The target was a peptidase A2 domain-containing protein from a Geodermatophilaceae bacterium.

Target sequence: MADVWLDGLDTGPLACLVDTGALRTRFSRALAELAGIDVDTSVSHVVVVGGIEVSAAPALVSLRMQGADETLGWEATVWFCDPWPFPFQLLGLEGFLQHFRVTLSAYHEWLECHPET

Starting minibinder sequence: SIRFSPENGGALVFFRPDDDDDEEESFFILFNPVPIDDDEDYEELKELLREMFKNGEFGNPEKLEKLMKFFQ

The two are predicted to dock like this:
Amino acid sequence: MADVWLDGLDTGPLACLVDTGALRTRFSRALAELAGIDVDTSVSHVVVVGGIEVSAAPALVSLRMQGADETLGWEATVWFCDPWPFPFQLLGLEGFLQHFRVTLSAYHEWLECHPET
Amino acid sequence: SIRFSPENGGALVFFRPDDDDDEEESFFILFNPVPIDDDEDYEELKELLREMFKNGEFGNPEKLEKLMKFFQ
Repeated sequence: MADVWLDGLDTGPLACLVDTGALRTRFSRALAELAGIDVDTSVSHVVVVGGIEVSAAPALVSLRMQGADETLGWEATVWFCDPWPFPFQLLGLEGFLQHFRVTLSAYHEWLECHPET
Repeated sequence: SIRFSPENGGALVFFRPDDDDDEEESFFILFNPVPIDDDEDYEELKELLREMFKNGEFGNPEKLEKLMKFFQ
């Protein structure tokens, strides 16, 4: 079992979608509120995600991936978005992919994340 | 290293654009904490995600409602 966690949340692991075409990692603003994370509203701006205009503001957070025998943690800038009607959180280049060497097999339907530090 | 796969609660969705968009390929991997152990549901989820990302229809309430059935 492999799960992704946001430090400060007690509600459980995140459902996440990795999108290799996304520049930024984006979570629901509600998660920041639940986790007690203060976002930087001074640099907030409007972007379009999945055909929806959202207001996004960043914060530096701690994320973890937890596998069967291994836990990998990293610090990430995440852009917290409102509204966020999606049932998943978005993992993009900034905040996720740039922290790992990623290998995958479409044929075997797996993705493997190796820490770069 | 940590591996995500359907056996571990992941779903791989590979987005392949139509011929007009062949130059910008992306693919998606879904990390869902609730396992999807029905092959028919898994294929339905993958097709729904591919269609929504290809067509930009995440703002469509009907498709969002269908997608929500796969999450808790």

All structures and changes in binding described here were computed from modelled interfaces, and none was measured.

## Design 1: Leu12Pro

Leu12Pro, in a binder loop, was predicted to improve binding greatly over the starting design. Leucine had rested against the target's Trp110, whereas proline reached both Trp110 and Glu109. Its ring restricts the backbone and may have held the loop against this pair. Elsewhere, the binder's Phe15, Phe53 and Phe58 gained contacts, while Arg3 lost a salt bridge and Phe31 lost some packing. This design became the baseline, the best so far, on which the next mutation was made.

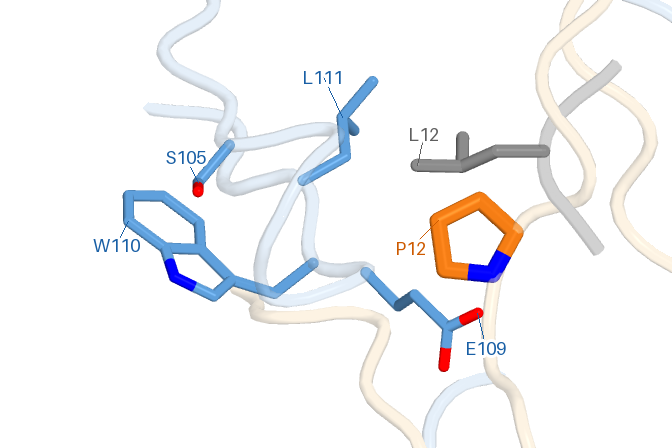
Leu12Pro beside target Glu109 and Trp110, with the old side chain in gray, the new one in orange and target residues in blue. Dashes in these pictures mark polar contacts in a single prediction; some don't hold up in repeat predictions, and the text doesn't count them.

## Design 2: Phe14Ile

The calculation favored Phe14Ile, in the binder's second strand. Phenylalanine had touched the target's Leu104, Ala106, Glu109 and Leu111, of which isoleucine kept only Ala106. The shorter reach does not explain the gain, although β-branched residues suit strands and may have steadied this one. The mutation joined the baseline.

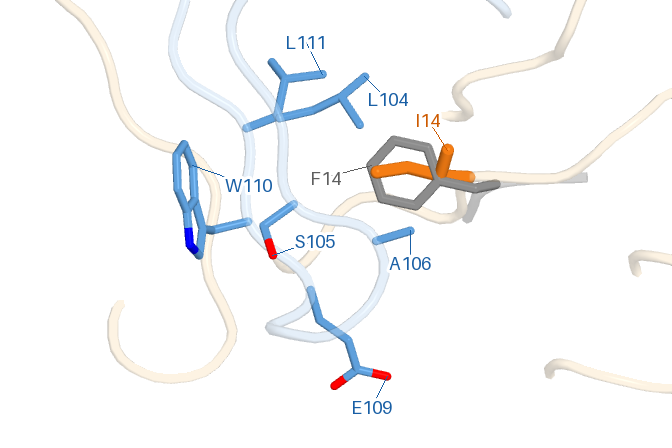
Phe14Ile with target Leu104, Ala106, Glu109 and Leu111.

## Design 3: Phe58Met

With Phe58Met, the modelled interface deteriorated sharply. In this binder loop, phenylalanine had lain against the target's Gly50, Ile52, Phe86 and Phe88. Methionine preserved all but the Phe88 contact, suggesting that a flexible chain was a poor substitute for a flat ring beside the target's aromatic residues. Phe58 was retained.

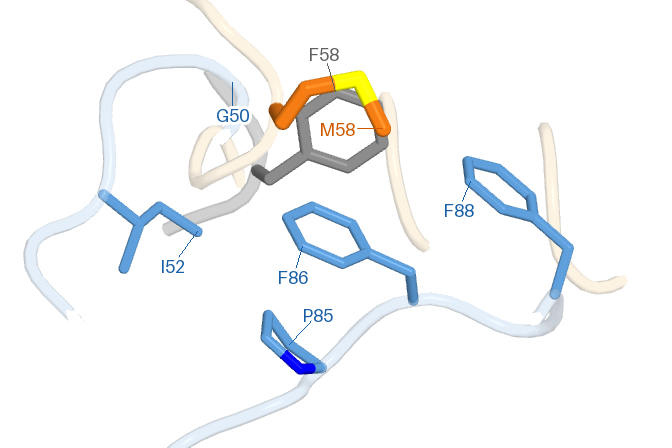
Phe58Met with target Gly50, Ile52, Phe86 and Phe88.

## Design 4: Gly9Tyr

Gly9Tyr was expected to give a much weaker binder. The loop glycine had only grazed the target's Met1, while tyrosine contacted Met1, Ala2, Gly67 and Ala68 and hydrogen-bonded to the Ala68 backbone. However, the binder's neighbouring Asn8 lost its backbone hydrogen bond to Met1, and Ile2 and Phe31 each lost a contact. The loop may have needed glycine's conformational freedom more than added surface. The mutation was discarded.

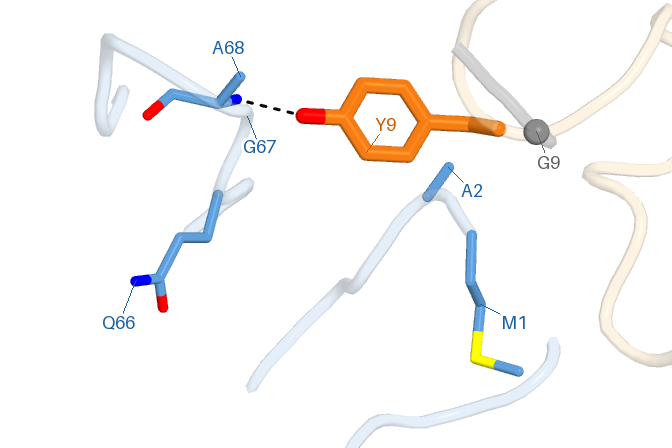
Gly9Tyr with target Met1, Ala2, Gly67 and Ala68.

## Design 5: Tyr42Arg

Tyr42Arg, in the binder's first helix, was strongly favored by the calculation. Tyrosine had made no consistent contact with the target, but arginine formed a salt bridge with the target's Glu109. Since no other contact changed, the gain probably came from a long, positively charged side chain reaching this carboxylate. This design became the baseline.

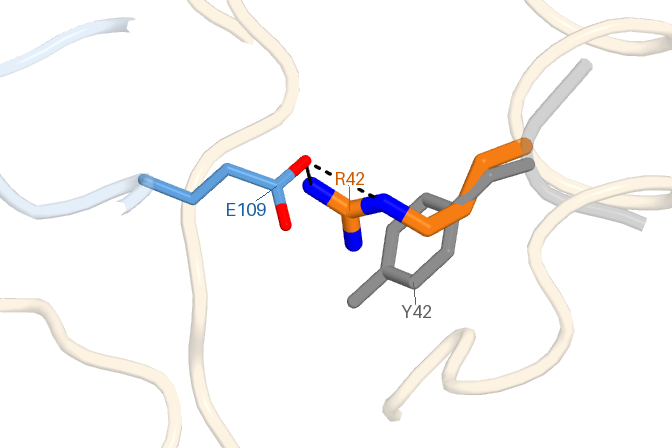
Tyr42Arg with target Glu109.

## Design 6: Pro12Val

Pro12Val was predicted to impair binding. Valine kept proline's contact with the target's Glu109 but lost Trp110, and the binder's Phe4 shifted its packing from Leu111 to Asp3 and Val4. Of the residues tried at this loop position, only proline engaged Glu109 and Trp110 together, which suggests that shape or rigidity mattered more than hydrophobicity alone. Proline stayed.

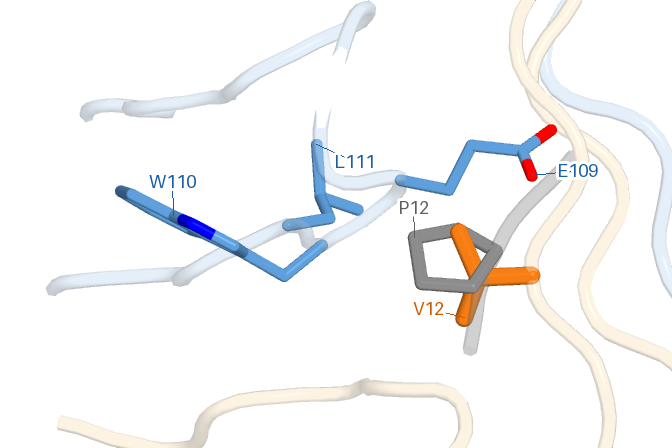
Pro12Val with target Glu109 and Trp110.

## Design 7: Phe31Ile

The modelled interface improved with Phe31Ile, in the binder's third strand. Isoleucine kept the backbone hydrogen bond to the target's Cys16 and the packing against Leu111, but gave up phenylalanine's packing against Cys16 and Val18. No new contact accounted for the gain; a smaller aliphatic side chain may simply have fitted more easily between the paired strands and Leu111. The mutation was carried into the baseline.

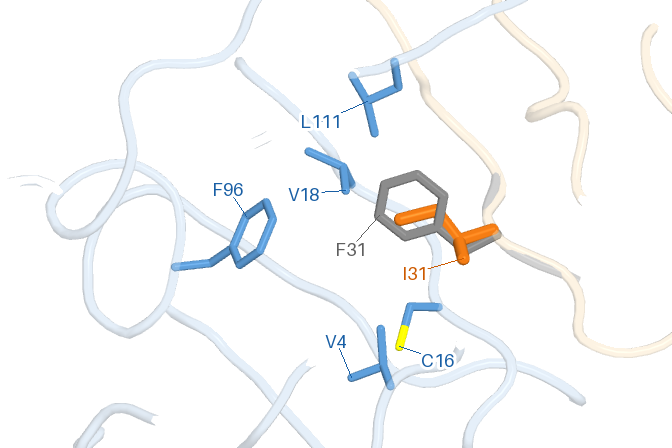
Phe31Ile with target Cys16, Val18 and Leu111.

## Design 8: Phe58Leu

Phe58Leu was disfavored by the calculation. Leucine still met the target's Gly50 and Phe86 but no longer reached Ile52 or Phe88. It apparently covered too little of this broad nonpolar patch, and the baseline was unchanged.

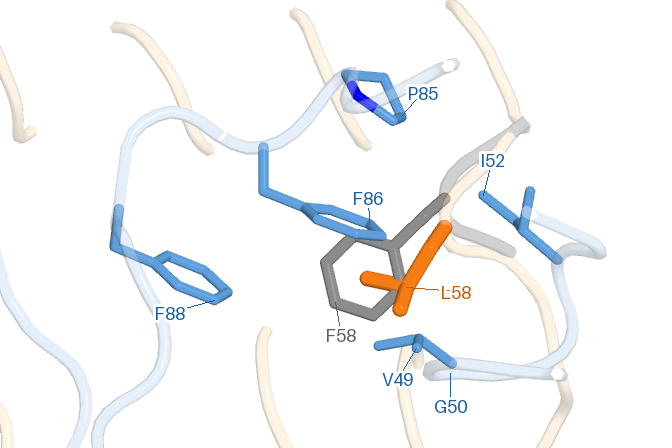
Phe58Leu with target Gly50, Ile52, Phe86 and Phe88.

## Design 9: Phe58Ile

Phe58Ile was expected to hurt binding. Isoleucine kept the target's Ile52 and Phe86, lost Gly50 and Phe88, and picked up Pro85, which the binder's Leu64 relinquished. Every replacement at position 58 had lost Phe88, pointing to a need for the aromatic ring, although the contacts do not explain why methionine had the largest predicted penalty. Phenylalanine was again kept.

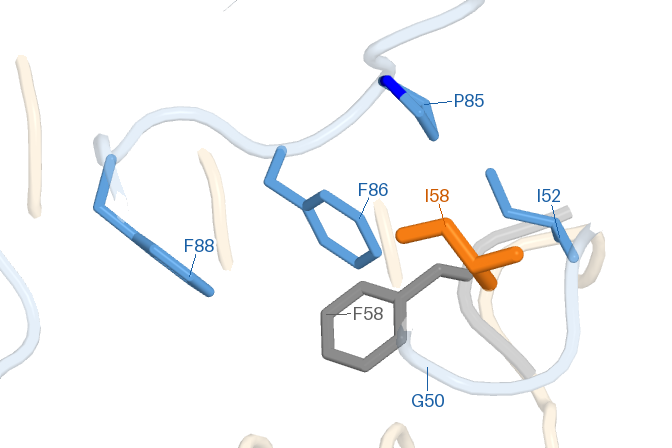
Phe58Ile with target Gly50, Ile52, Pro85, Phe86 and Phe88.

## Design 10: Phe28Ser

Phe28Ser, in the third strand of the binder, was predicted to impair binding severely. Phenylalanine had spanned the target's Leu17 and Asp19, whereas serine touched only Leu17. The binder's Leu49 and Phe53 also lost their contacts with Phe88 and Gly50, respectively, despite some gains along the first strand. The ring may therefore have both covered the target strand and supported the binder's first helix, roles that a small polar residue would fill poorly. The mutation was dropped.

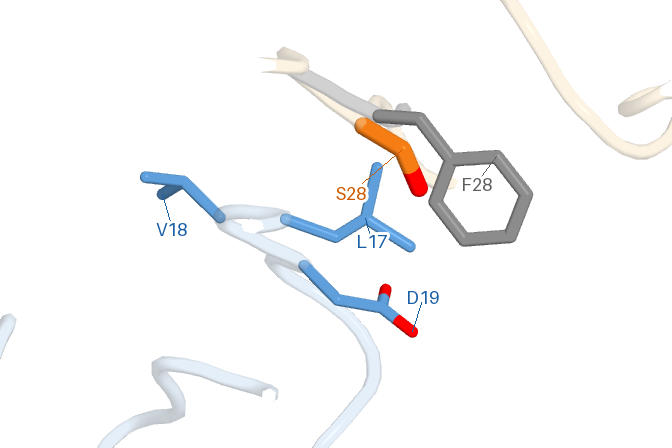
Phe28Ser with target Leu17 and Asp19.

## Design 11: Arg3Val

Arg3Val left predicted binding essentially unchanged. In the binder's first strand, arginine had leaned on the target's Trp110 and formed a salt bridge with Glu112; valine merely packed against Glu112. That salt bridge seemingly contributed little, or valine's preference for strands offset its loss. The baseline kept arginine.

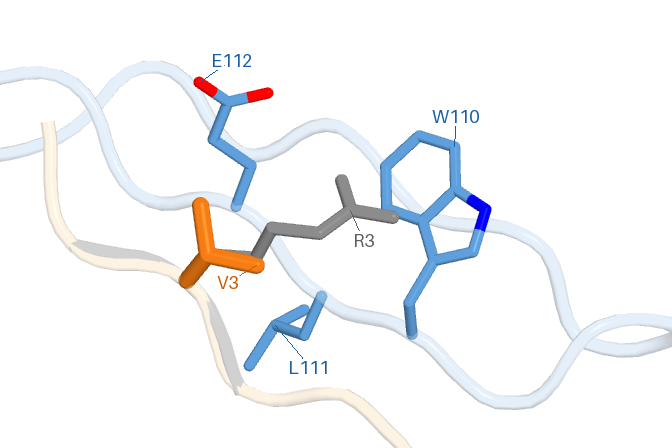
Arg3Val with target Trp110 and Glu112.

## Design 12: Ser26Arg

The calculation was indifferent to Ser26Arg, in a binder loop. Serine's contact with the target's Thr20 gave way to a salt bridge with Asp19 and packing against Gly21, while the binder's Asn8 lost its backbone bond to Met1. Gains and losses may have cancelled, so a new charge pair was not by itself enough. Serine was retained.

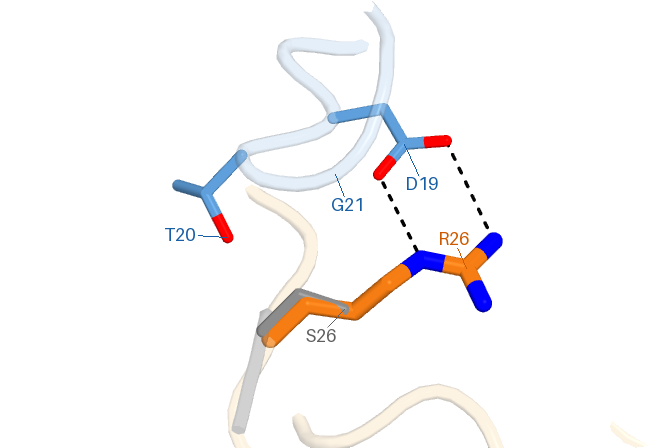
Ser26Arg with target Asp19, Thr20 and Gly21.

## Design 13: Pro6Ala

Pro6Ala was expected neither to help nor to hurt. Proline, in the loop following the binder's first strand, had touched the target's Glu109, and alanine made no lasting contact. This proline thus appeared more dispensable than Pro12, but the baseline stood.

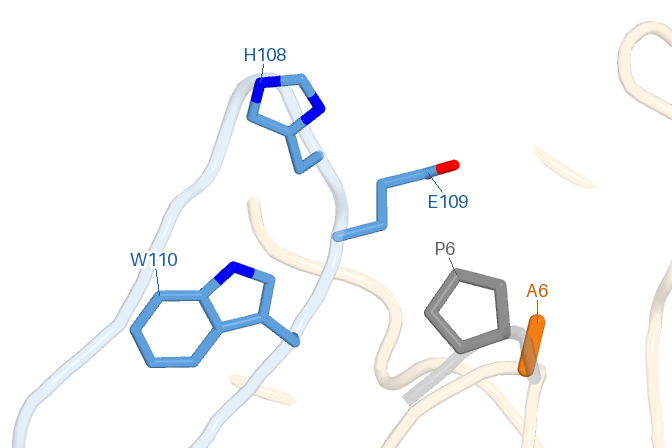
Pro6Ala with target Glu109.

## Design 14: Ile31Leu

With Ile31Leu, the modelled interface was about as good as before. Leucine reproduced isoleucine's backbone hydrogen bond to the target's Cys16 and its packing against Leu111, though the binder's Phe58 and Leu64 each shed a contact. The similar outcomes suggest that side-chain size mattered more here than the position of the branch. Isoleucine remained.

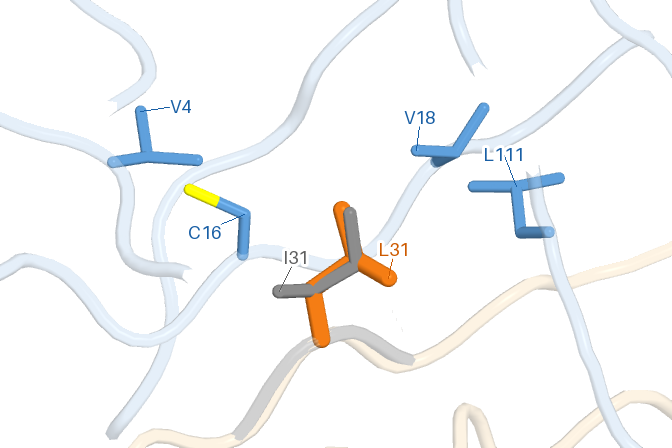
Ile31Leu with target Cys16 and Leu111.

## Design 15: Phe4Tyr

Phe4Tyr, in the binder's first strand, was predicted to be neutral. Tyrosine preserved the packing against the target's Ala2, Met65 and Leu111 and the backbone pairing with Leu111, and added a hydrogen bond to the Ala2 backbone. That bond may only have repaid the cost of removing water from the hydroxyl. The mutation was not adopted.

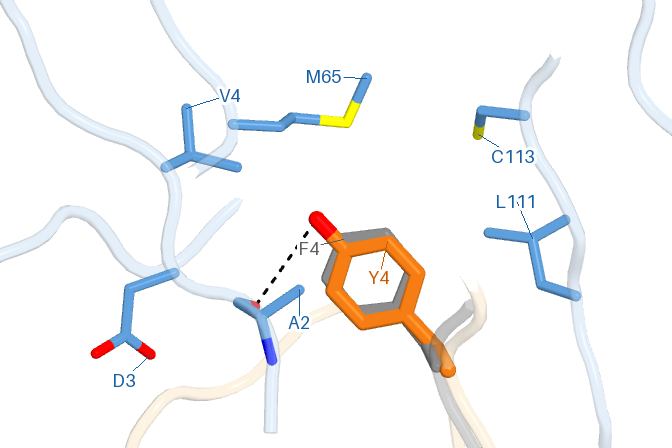
Phe4Tyr with target Ala2, Met65 and Leu111.

## Design 16: Leu67Ala

Leu67Ala was expected to bind about as well as the baseline. Shortening this side chain in the binder's second helix removed its contact with the target's Pro87. The binder's Phe58 moved from Gly50 and Ile52 onto Pro85 and Pro87, perhaps compensating, while staying in touch with Phe86 and Phe88. Leucine was kept.

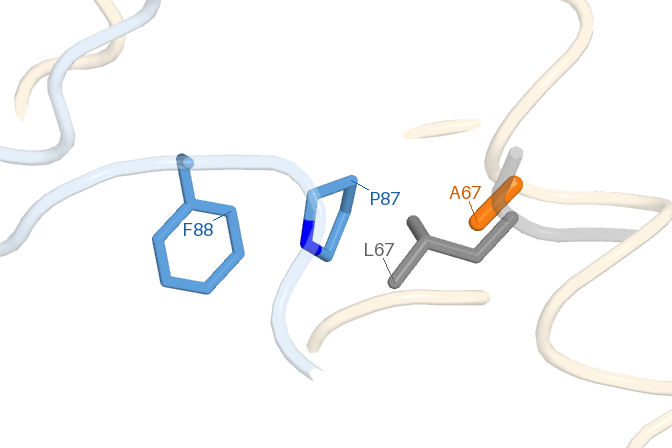
Leu67Ala with target Pro87 and Phe88.

## Design 17: Asn8Met

Asn8Met made no appreciable difference to the calculation. Methionine lost asparagine's packing against the target's Met1 but maintained the backbone hydrogen bond to it, so the side chain at this loop position probably mattered little. The baseline was left as it was.

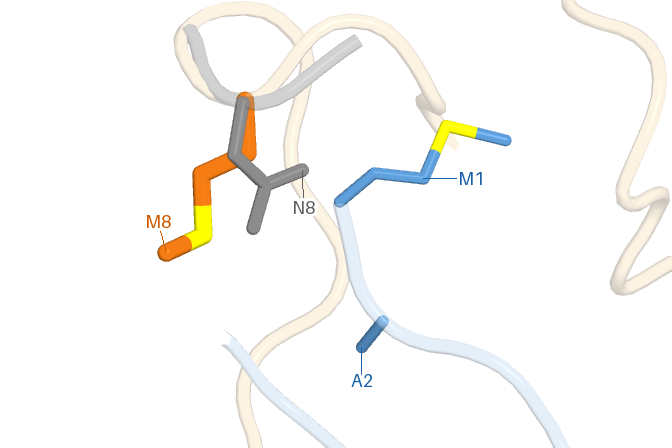
Asn8Met with target Met1 and Ala2.

## The resulting binder

The best design overall was design 7, carrying Leu12Pro + Phe14Ile + Phe31Ile + Tyr42Arg. It was predicted to bind far better than the starting design, and its interface was modelled with confidence.

Final sequence: SIRFSPENGGAPVIFRPDDDDDEEESFFILINPVPIDDDEDREELKELLREMFKNGEFGNPEKLEKLMKFFQ

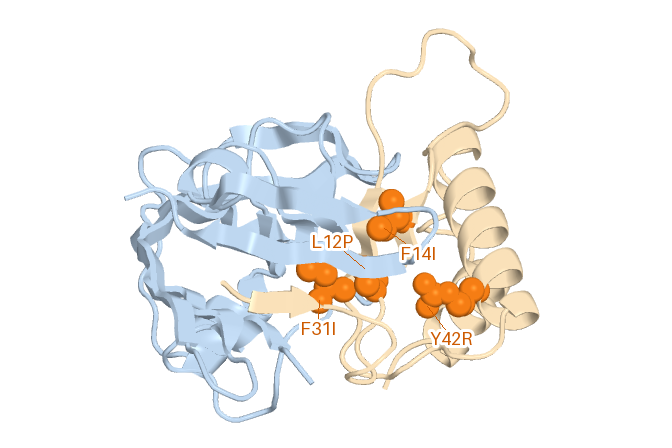
The final complex, with the target in pale blue, the binder in pale orange and the side chains that differ from the start as orange spheres.

The predictions favored a binder anchored by backbone pairing, with its Ile2 and Phe4 bonded to the target's Cys113 and Leu111, and its Phe27, Ile29 and Ile31 to Thr20, Val18 and Cys16. On this framework, they favored proline at binder position 12 against Glu109 and Trp110, and arginine at 42 to pair with Glu109. Phenylalanine was preferred at 28, over the target's Leu17 and Asp19, and at 58, on the patch containing Phe86 and Phe88. Medium-sized aliphatic residues did better than phenylalanine in two strand positions: isoleucine at 14, and isoleucine or leucine at 31.

The calculation argued against replacing the binder's Gly9 with a bulky residue, exchanging Pro12 for leucine or valine, or giving up the rings at 28 and 58. The substitutions tried at binder positions 3, 4, 6, 8, 26 and 67 were tolerated without predicted benefit, even where they added a hydrogen bond or salt bridge.